The target was a fructose/mannitol-family IIA component of the phosphotransferase system (PTS) from Eubacteriales, possibly one domain of the full protein. Its site was built mostly from helices, with contributions from loops and a strand.

Target sequence: MKIIDLLKSDCINLNLKTVNKNQCIDNLVDLMYKTGNIKDKEIYKKSILEREALSTTGIGDAIAIPHGKSSSVKQATLIAAVCRDGIDYDSLDGQPSKLFFMIAVPENGDNLHLEVLARLSTILMDNDFKESLINSRSNDEFLRLIDKKKKKNMVKKKMNIVILIIES

Starting design, a minibinder of 77 residues: SEEKLIKLLKKFEYDIILVLALLINNPDKAFKYLKKLIKKDDNIAVVLIKVLKKYDDDEIIKKFKEKVEEEYEKQQQ

A model of the two together, with the target as the first chain:
Amino acid sequence: MKIIDLLKSDCINLNLKTVNKNQCIDNLVDLMYKTGNIKDKEIYKKSILEREALSTTGIGDAIAIPHGKSSSVKQATLIAAVCRDGIDYDSLDGQPSKLFFMIAVPENGDNLHLEVLARLSTILMDNDFKESLINSRSNDEFLRLIDKKKKKNMVKKKMNIVILIIES
Amino acid sequence: SEEKLIKLLKKFEYDIILVLALLINNPDKAFKYLKKLIKKDDNIAVVLIKVLKKYDDDEIIKKFKEKVEEEYEKQQQ
Repeated sequence: MKIIDLLKSDCINLNLKTVNKNQCIDNLVDLMYKTGNIKDKEIYKKSILEREALSTTGIGDAIAIPHGKSSSVKQATLIAAVCRDGIDYDSLDGQPSKLFFMIAVPENGDNLHLEVLARLSTILMDNDFKESLINSRSNDEFLRLIDKKKKKNMVKKKMNIVILIIES
Repeated sequence: SEEKLIKLLKKFEYDIILVLALLINNPDKAFKYLKKLIKKDDNIAVVLIKVLKKYDDDEIIKKFKEKVEEEYEKQQQ
């Protein structure tokens, strides 16, 4: 499955303006709700906050990937946002987060969110690609950059076995 | 106990996947992220070591597991 299959042009906000992590999550949940794939925004927000309370999804290198399974999700959906000034997201490296991908997964869905997380972390290791996304001038450019990006680690699929084992 | 391990696996499954995805592409970055996770809650090391033990025949995984064991012991001191 391609990342582009989950991410739609009108669900990208390249000019995210927030003052703190809580407001950032509110804005991302609002953008996710706009997709039409969320039944109840407050139930969905609760699932995001519950996951975030276990450990931050600000994984460092300016990236955050908030996510959660919820009964409020109709189908798997991805949204993206950019805050070029950076937001204090309690990231693992103590640095601001600028690039956000939020992943919504139905409660009964397969572990699709784990596959999406693995794919995103793989392509975002390319610093030039990451900076190109952060500096994108339009939602269509953002999507084009992702669509062009080839997954370089398809040959190293041994670790996919570990992902499958973690799946219950 | 097995029940405790299952609860820890559910708690850390996303963190474990992120570390393993990083390990495939950049082991040094994977270890840097893991050190910070262990500092916040060292139970992630316990779970990760058990997961990685299943793949001891892979030298990259075995060496990474040994580094995780060393870091876990270091933080217990």

None of these binders was made or assayed, so every structure and every effect on binding is a prediction. Each mutant was built on the best design so far, the incumbent, and compared with it. Mutations always refer to the binder. The first incumbent was the starting design, which had no reliable placement on the target.

Ala21Gly, in helix 1, probably made no difference to predicted binding. It removed a methyl group, but neither version settled into a dependable pose, so there were no contacts to compare. The starting design was kept.

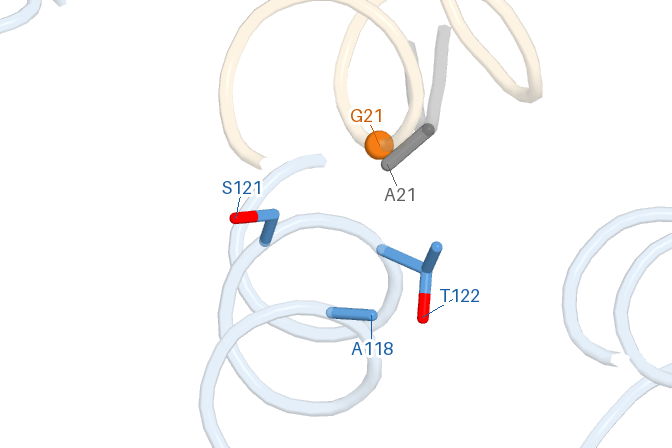
Ala21Gly near target Ala118, Ser121 and Thr122, with the old side chain gray, the new one orange and the target's residues blue. These views use one predicted model apiece and draw its polar contacts as dashes; the text follows the consensus of the predictions, so the two can differ.

The binder bearing Lys36Leu and Ile61Phe was predicted to engage the target more tightly than the incumbent did. A defined pose emerged, with Leu36 in helix 2 against the target's Leu92, and Phe61 in helix 4 against its Ile161. Both were nonpolar pairings, which shield greasy surface from water, though either mutation could have been responsible. Both were carried forward.

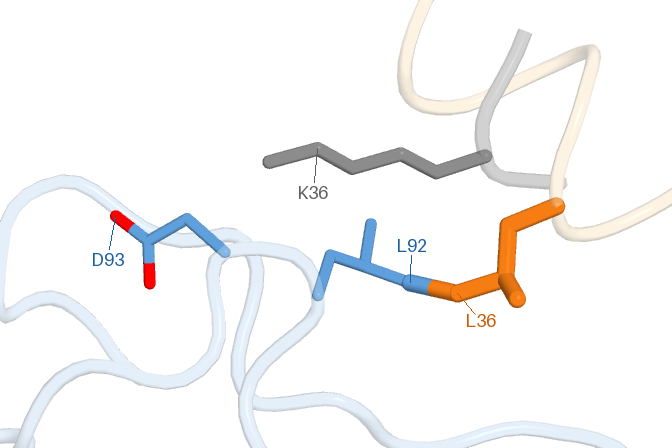
Lys36Leu beside target Leu92 and Asp93.

The variant combining Ala21Gly, Leu22Met and Ile24Leu in helix 1 was a stronger predicted binder than the incumbent. Ala21 had only grazed the target, whereas Gly21 made a backbone hydrogen bond to its Thr122, perhaps because glycine let the helix approach more closely. Met22 kept the contact with target Met125 and added Ile59. Leu24 exchanged target Lys158 for Val155 and a backbone hydrogen bond to Lys152. The whole pose shifted, so no single mutation could be credited, and all three were adopted.

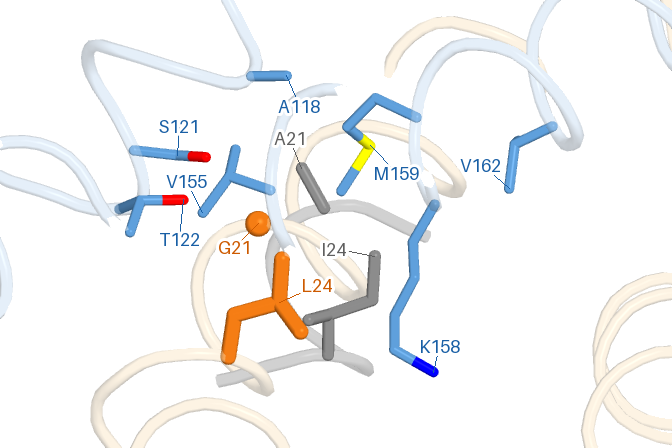
Ile24Leu and Ala21Gly among target residues including Thr122, Val155 and Lys158.

Tyr14Lys, Leu18Ile and Leu36Met together left predicted binding about the same. Lys14 gave up the tyrosine's contact with target Arg51 but reached Leu114, and Ile18 traded target Ile59 for Ile65. Met36 stayed on the target's Leu92 while losing Asp93. These exchanges may have roughly cancelled, and the incumbent stood.

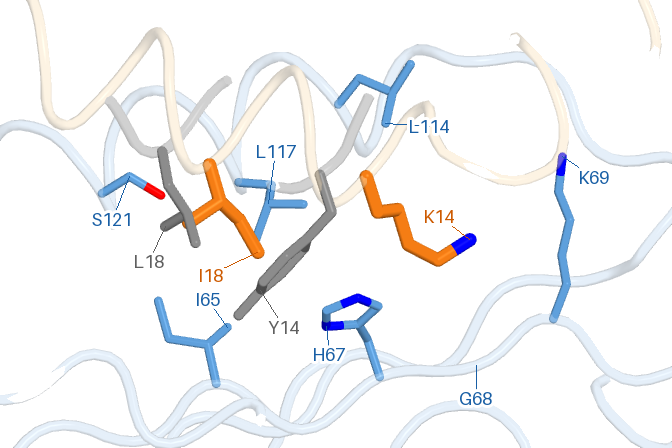
Tyr14Lys and Leu18Ile near target Ile65, His67, Leu114 and Leu117.

With Leu9Glu, the binder was predicted to engage the target far more tightly than the incumbent did. Leu9, in helix 1, had rested on target Ile165, yet Glu9 had no lasting partner. Elsewhere, the binder's Leu20 took up Ile165 and its Leu24 gained Met159 and Val162, while its Glu13 and Ile17 lost some packing. One inference was that removing a competing nonpolar contact let the middle of helix 1 seat better. This mutant became the incumbent.

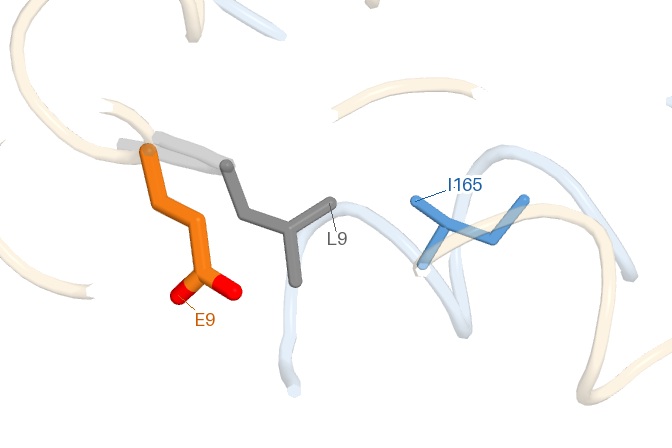
Leu9Glu and target Ile165.

The variant with Asp15Thr and Tyr33His was a much weaker predicted binder than the incumbent. Thr15 hydrogen-bonded to target Arg51, which the aspartate had scarcely reached. His33 kept the tyrosine's contact with target Ile59, bonded to its backbone and added Leu92. However, the binder's Leu20 and Leu24 came away from Ile165 and Val162, respectively. The new hydrogen bonds apparently did not repay the lost packing, and the pair was dropped.

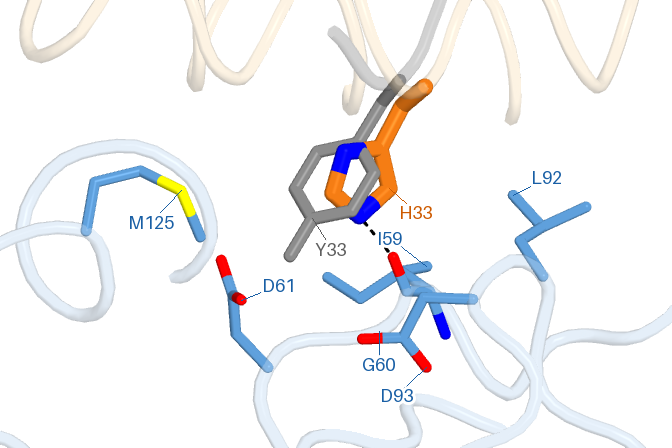
Tyr33His beside target Ile59, Leu92 and their neighbours.

Tyr14Trp, Leu24Phe and Lys40Asn together were predicted to impair binding severely. Trp14 lost the tyrosine's hydrogen bond to target His113 and its packing on Arg51. Leu24 had touched the target's Lys158, Met159 and Val162, but Phe24 retained only Lys158. The shorter Asn40 no longer lay against target Leu92. With losses at every mutated position, blame could not be apportioned, and none of these mutations was kept.

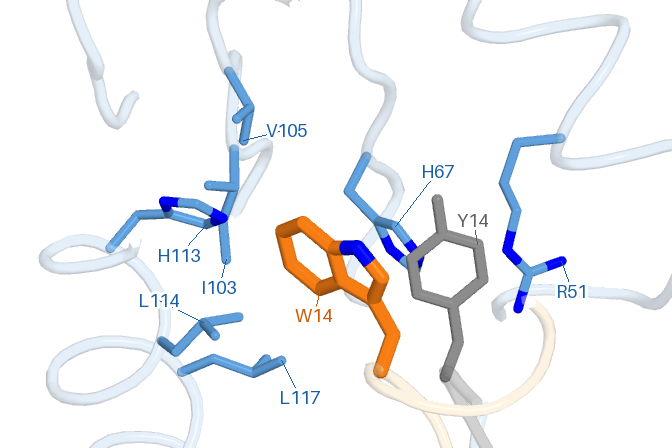
Tyr14Trp near target Arg51, His67, His113 and Leu117.

The binder bearing Leu37Tyr, in helix 2, was expected to hold the target less tightly than the incumbent did. Tyr37 preserved the leucine's contact with target Leu92 and added a hydrogen bond to Ser55, while binder Asp15 gained a salt bridge to Arg51. The binder's Lys40, though, left Leu92. The ring may have crowded this loop, but the contacts did not clearly explain the decline. Leu37 stayed.

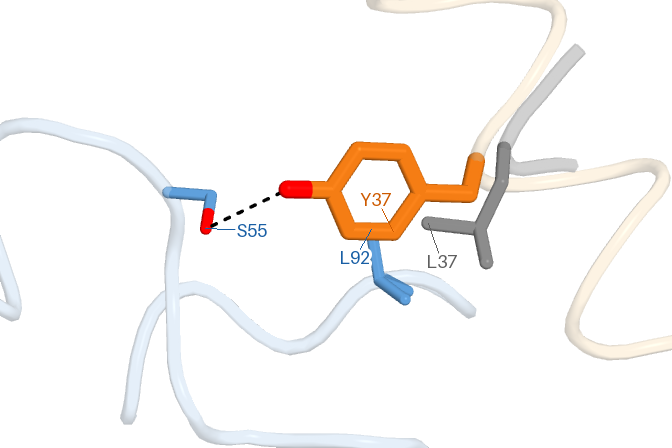
Leu37Tyr with target Ser55 and Leu92.

The variant carrying Leu24Phe, Lys29Glu, Leu37Ile and Tyr55Phe was a weaker predicted binder than the incumbent. Lys29 had formed a salt bridge with target Asp61, and Glu29 put a negative charge beside that acid, a plausible penalty. Phe24 swapped target Val162 for Val155, and binder Leu20 again left Ile165. Ile37 still met the target's Leu92, and Phe55 added Val162 to the tyrosine's contacts. The set was discarded.

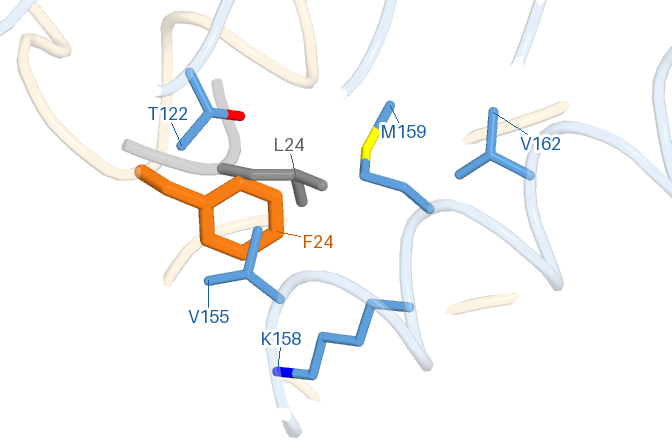
Leu24Phe among target Val155, Lys158, Met159 and Val162.

Asn25Gly was predicted to improve binding. Asn25, in helix 1, had packed against target Thr122 and Met125 and hydrogen-bonded to the Thr122 backbone, whereas Gly25 only brushed those residues. Lost contacts could not in themselves explain a gain, but the helix may have preferred clearance here to a side chain. Gly25 was carried forward.

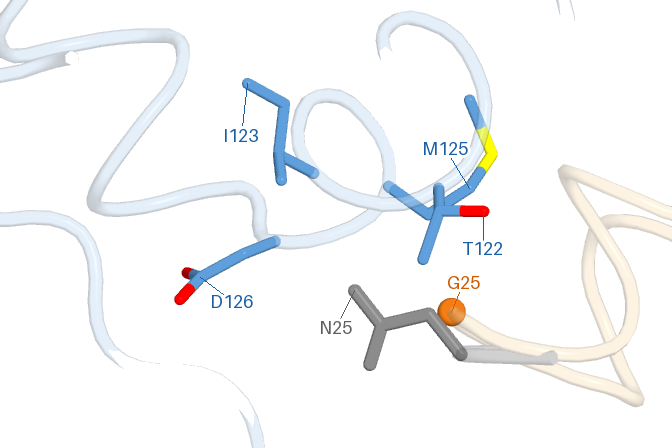
Asn25Gly facing target Thr122 and Met125.

With Gly25Leu and Tyr55Met, the binder was modelled as engaging the target less tightly than the incumbent did. Leu25 filled the space against target Thr122, Met125, Lys152 and Val155, and Met55 added Val162 to the tyrosine's Ile161 and Ile165. Yet binder Gly21 lost its hydrogen bond to Thr122, and Leu20 left Ile165. Bulk at position 25 may have propped helix 1 away, although its effect was not isolated. The incumbent remained.

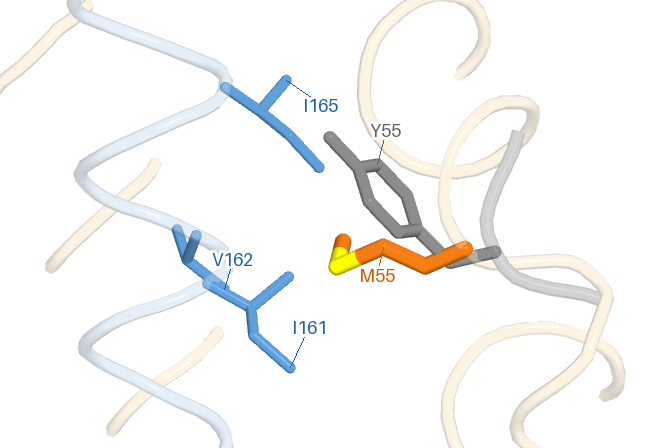
Tyr55Met against target Ile161, Val162 and Ile165.

The variant with Tyr14Asp, Leu18Thr, Ile60Leu and Glu70Lys was a stronger predicted binder than the incumbent. Tyr14 had packed on target Arg51, His67 and Leu117. Asp14 gave up Leu117 but formed a salt bridge with Arg51 and a hydrogen bond to His67, chemistry well suited to this polar patch. Thr18 kept target Ile59 while releasing Leu117, and Leu60 moved from the target's Met154 to Lys158. Position 70 had no steady partner either way. The acid was a plausible but unproven source of the gain, and all four mutations were adopted.

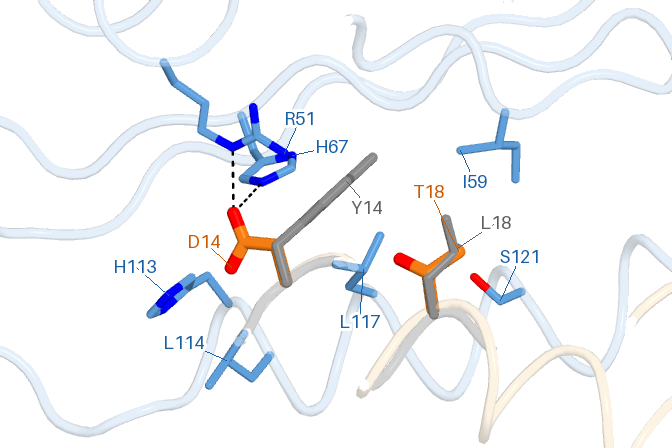
Tyr14Asp and Leu18Thr near target Arg51, Ile59, His67 and Leu117.

Met22Gln, Tyr33Trp and Leu37Trp together greatly weakened computed binding. Met22 had covered the target's Ile59 and Met125, Tyr33 its Ile59 and Leu92, and Leu37 its Leu92. The pose shifted, and none of the replacements held a steady contact. Two bulky indole rings may have been more than this surface could accommodate. The mutant was set aside.

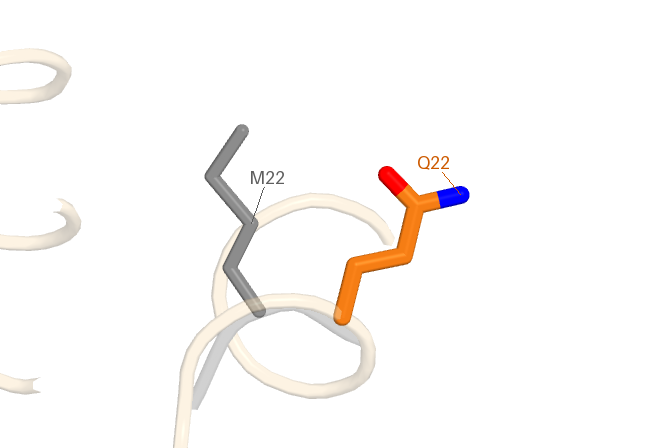
Met22Gln, with the old binder laid onto the new pose and no target residue near enough to draw.

The binder bearing Leu24Arg, Lys29His and Leu37Met was predicted to engage the target far less tightly than the incumbent did. Arg24 abandoned the target's Lys158, Met159 and Val162 for Val155, and its positive charge seemed ill suited to a greasy patch bordered by lysines. His29 offered target Asp61 a hydrogen bond in place of the salt bridge, while Met37 stayed on Leu92. The binder's Leu20 and Val51 both lost Ile165. The incumbent was retained.

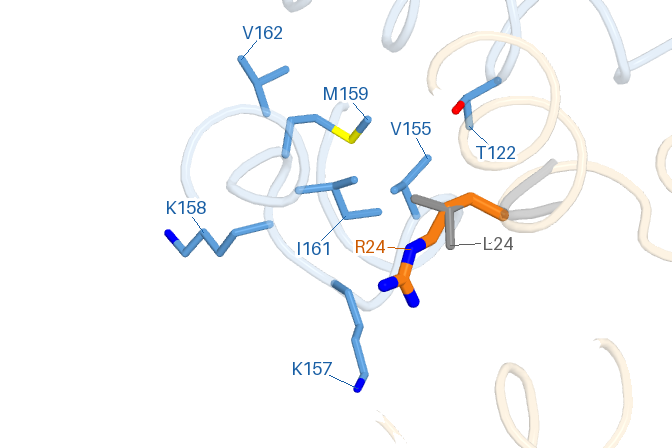
Leu24Arg near target Val155, Lys158, Met159 and Val162.

The Leu60Tyr variant was about equal to the incumbent in predicted binding. Tyr60, in helix 4, kept the leucine's contact with target Lys158 and added Met154, while binder Lys29 lost some packing on Asp61. The extra surface brought no evident benefit, so Leu60 stayed.

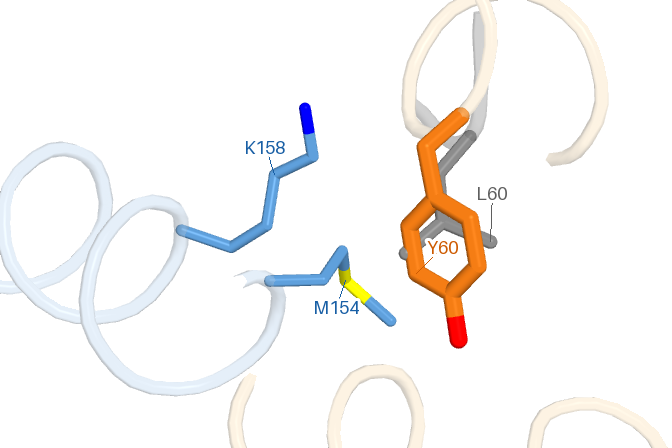
Leu60Tyr beside target Met154 and Lys158.

Thr18Asn, Gly21Tyr, Asp58Phe and Leu60Lys together were expected to impair binding drastically. No reliable pose survived. Tyrosine put a large ring where the Gly21 backbone had bonded to target Thr122, making a clash a reasonable suspicion. Phe58 could not reproduce the aspartate's salt bridge with target Lys158, and Lys60 placed a positive charge where leucine had touched that same lysine. Thr18, which had met target Ile59, was also gone. Any of these might have contributed, and none was kept.

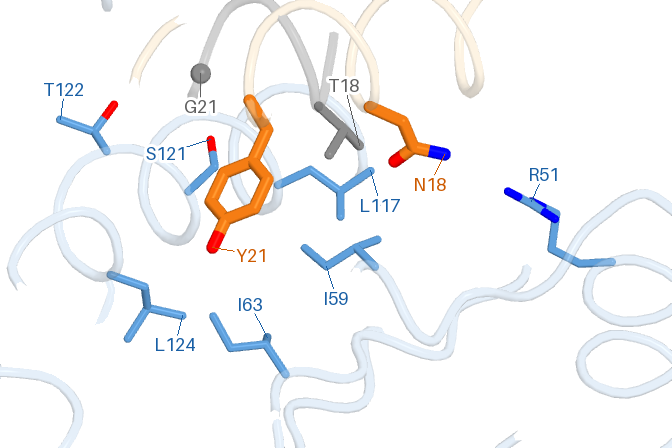
Gly21Tyr and Thr18Asn near target Ile59, Ser121 and Thr122.

The binder bearing Met22Gln alone was expected to engage the target about as tightly as the incumbent did. Gln22, similar in length to methionine but polar, kept target Met125 and lost Ile59. This tolerance suggested that the earlier large decline had required one or both tryptophans, with or without the glutamine. Met22 was retained.

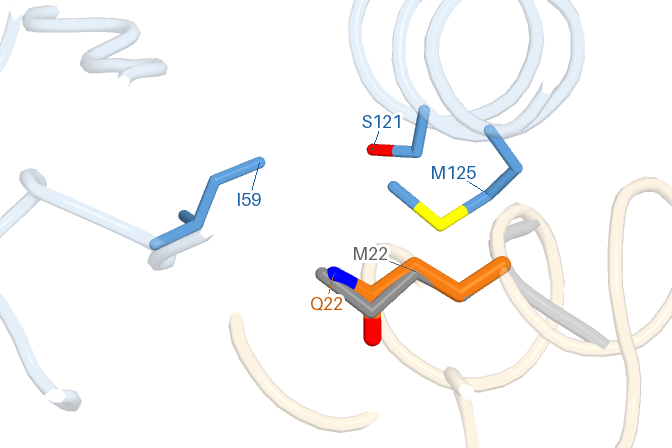
Met22Gln with target Ile59, Ser121 and Met125.

The best design overall was therefore the mutant that introduced Tyr14Asp, Leu18Thr, Ile60Leu and Glu70Lys. It had a confidently modelled interface and far better predicted binding than the start.

Its sequence: SEEKLIKLEKKFEDDIITVLGMLLGNPDKAFKYLKLLIKKDDNIAVVLIKVLKKYDDDELFKKFKEKVEKEYEKQQQ

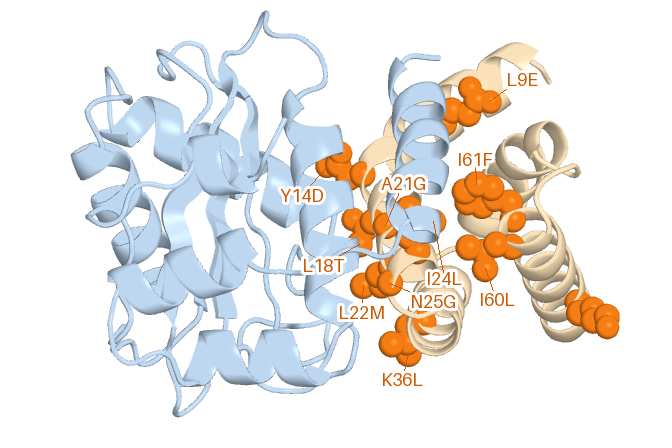
The final complex, with the target pale blue, the binder pale orange and the side chains that differ from the start shown as orange spheres.

The predictions favored a binder that laid nonpolar side chains along the target's helical stretch from Lys158 to Ile166. Leu20 and Leu24 were central, supported by Ile17, Val51, Tyr55 and Phe61, and the contact of Leu20 with target Ile165 vanished in most mutants that fared worse. Glycine was favored at binder positions 21 and 25, facing target Thr122, and glutamate over leucine at position 9. Around the target's Ile59 and Leu92, the preferred set was the binder's Tyr33, Leu36, Leu37 and Lys40. Complementary charges completed the modelled interface, pairing binder Asp14 with target Arg51, Lys29 with Asp61, and Asp58 with Lys158.

Binder positions 22 and 60 allowed some latitude, accepting glutamine and tyrosine, respectively. The clearest thing to avoid was tyrosine at position 37. On the weaker evidence of combined mutations, the predictions also disfavored bulk at 21 and 25, phenylalanine or arginine at 24, tryptophan at 14, 33 or 37, and loss of the positive charge at 29.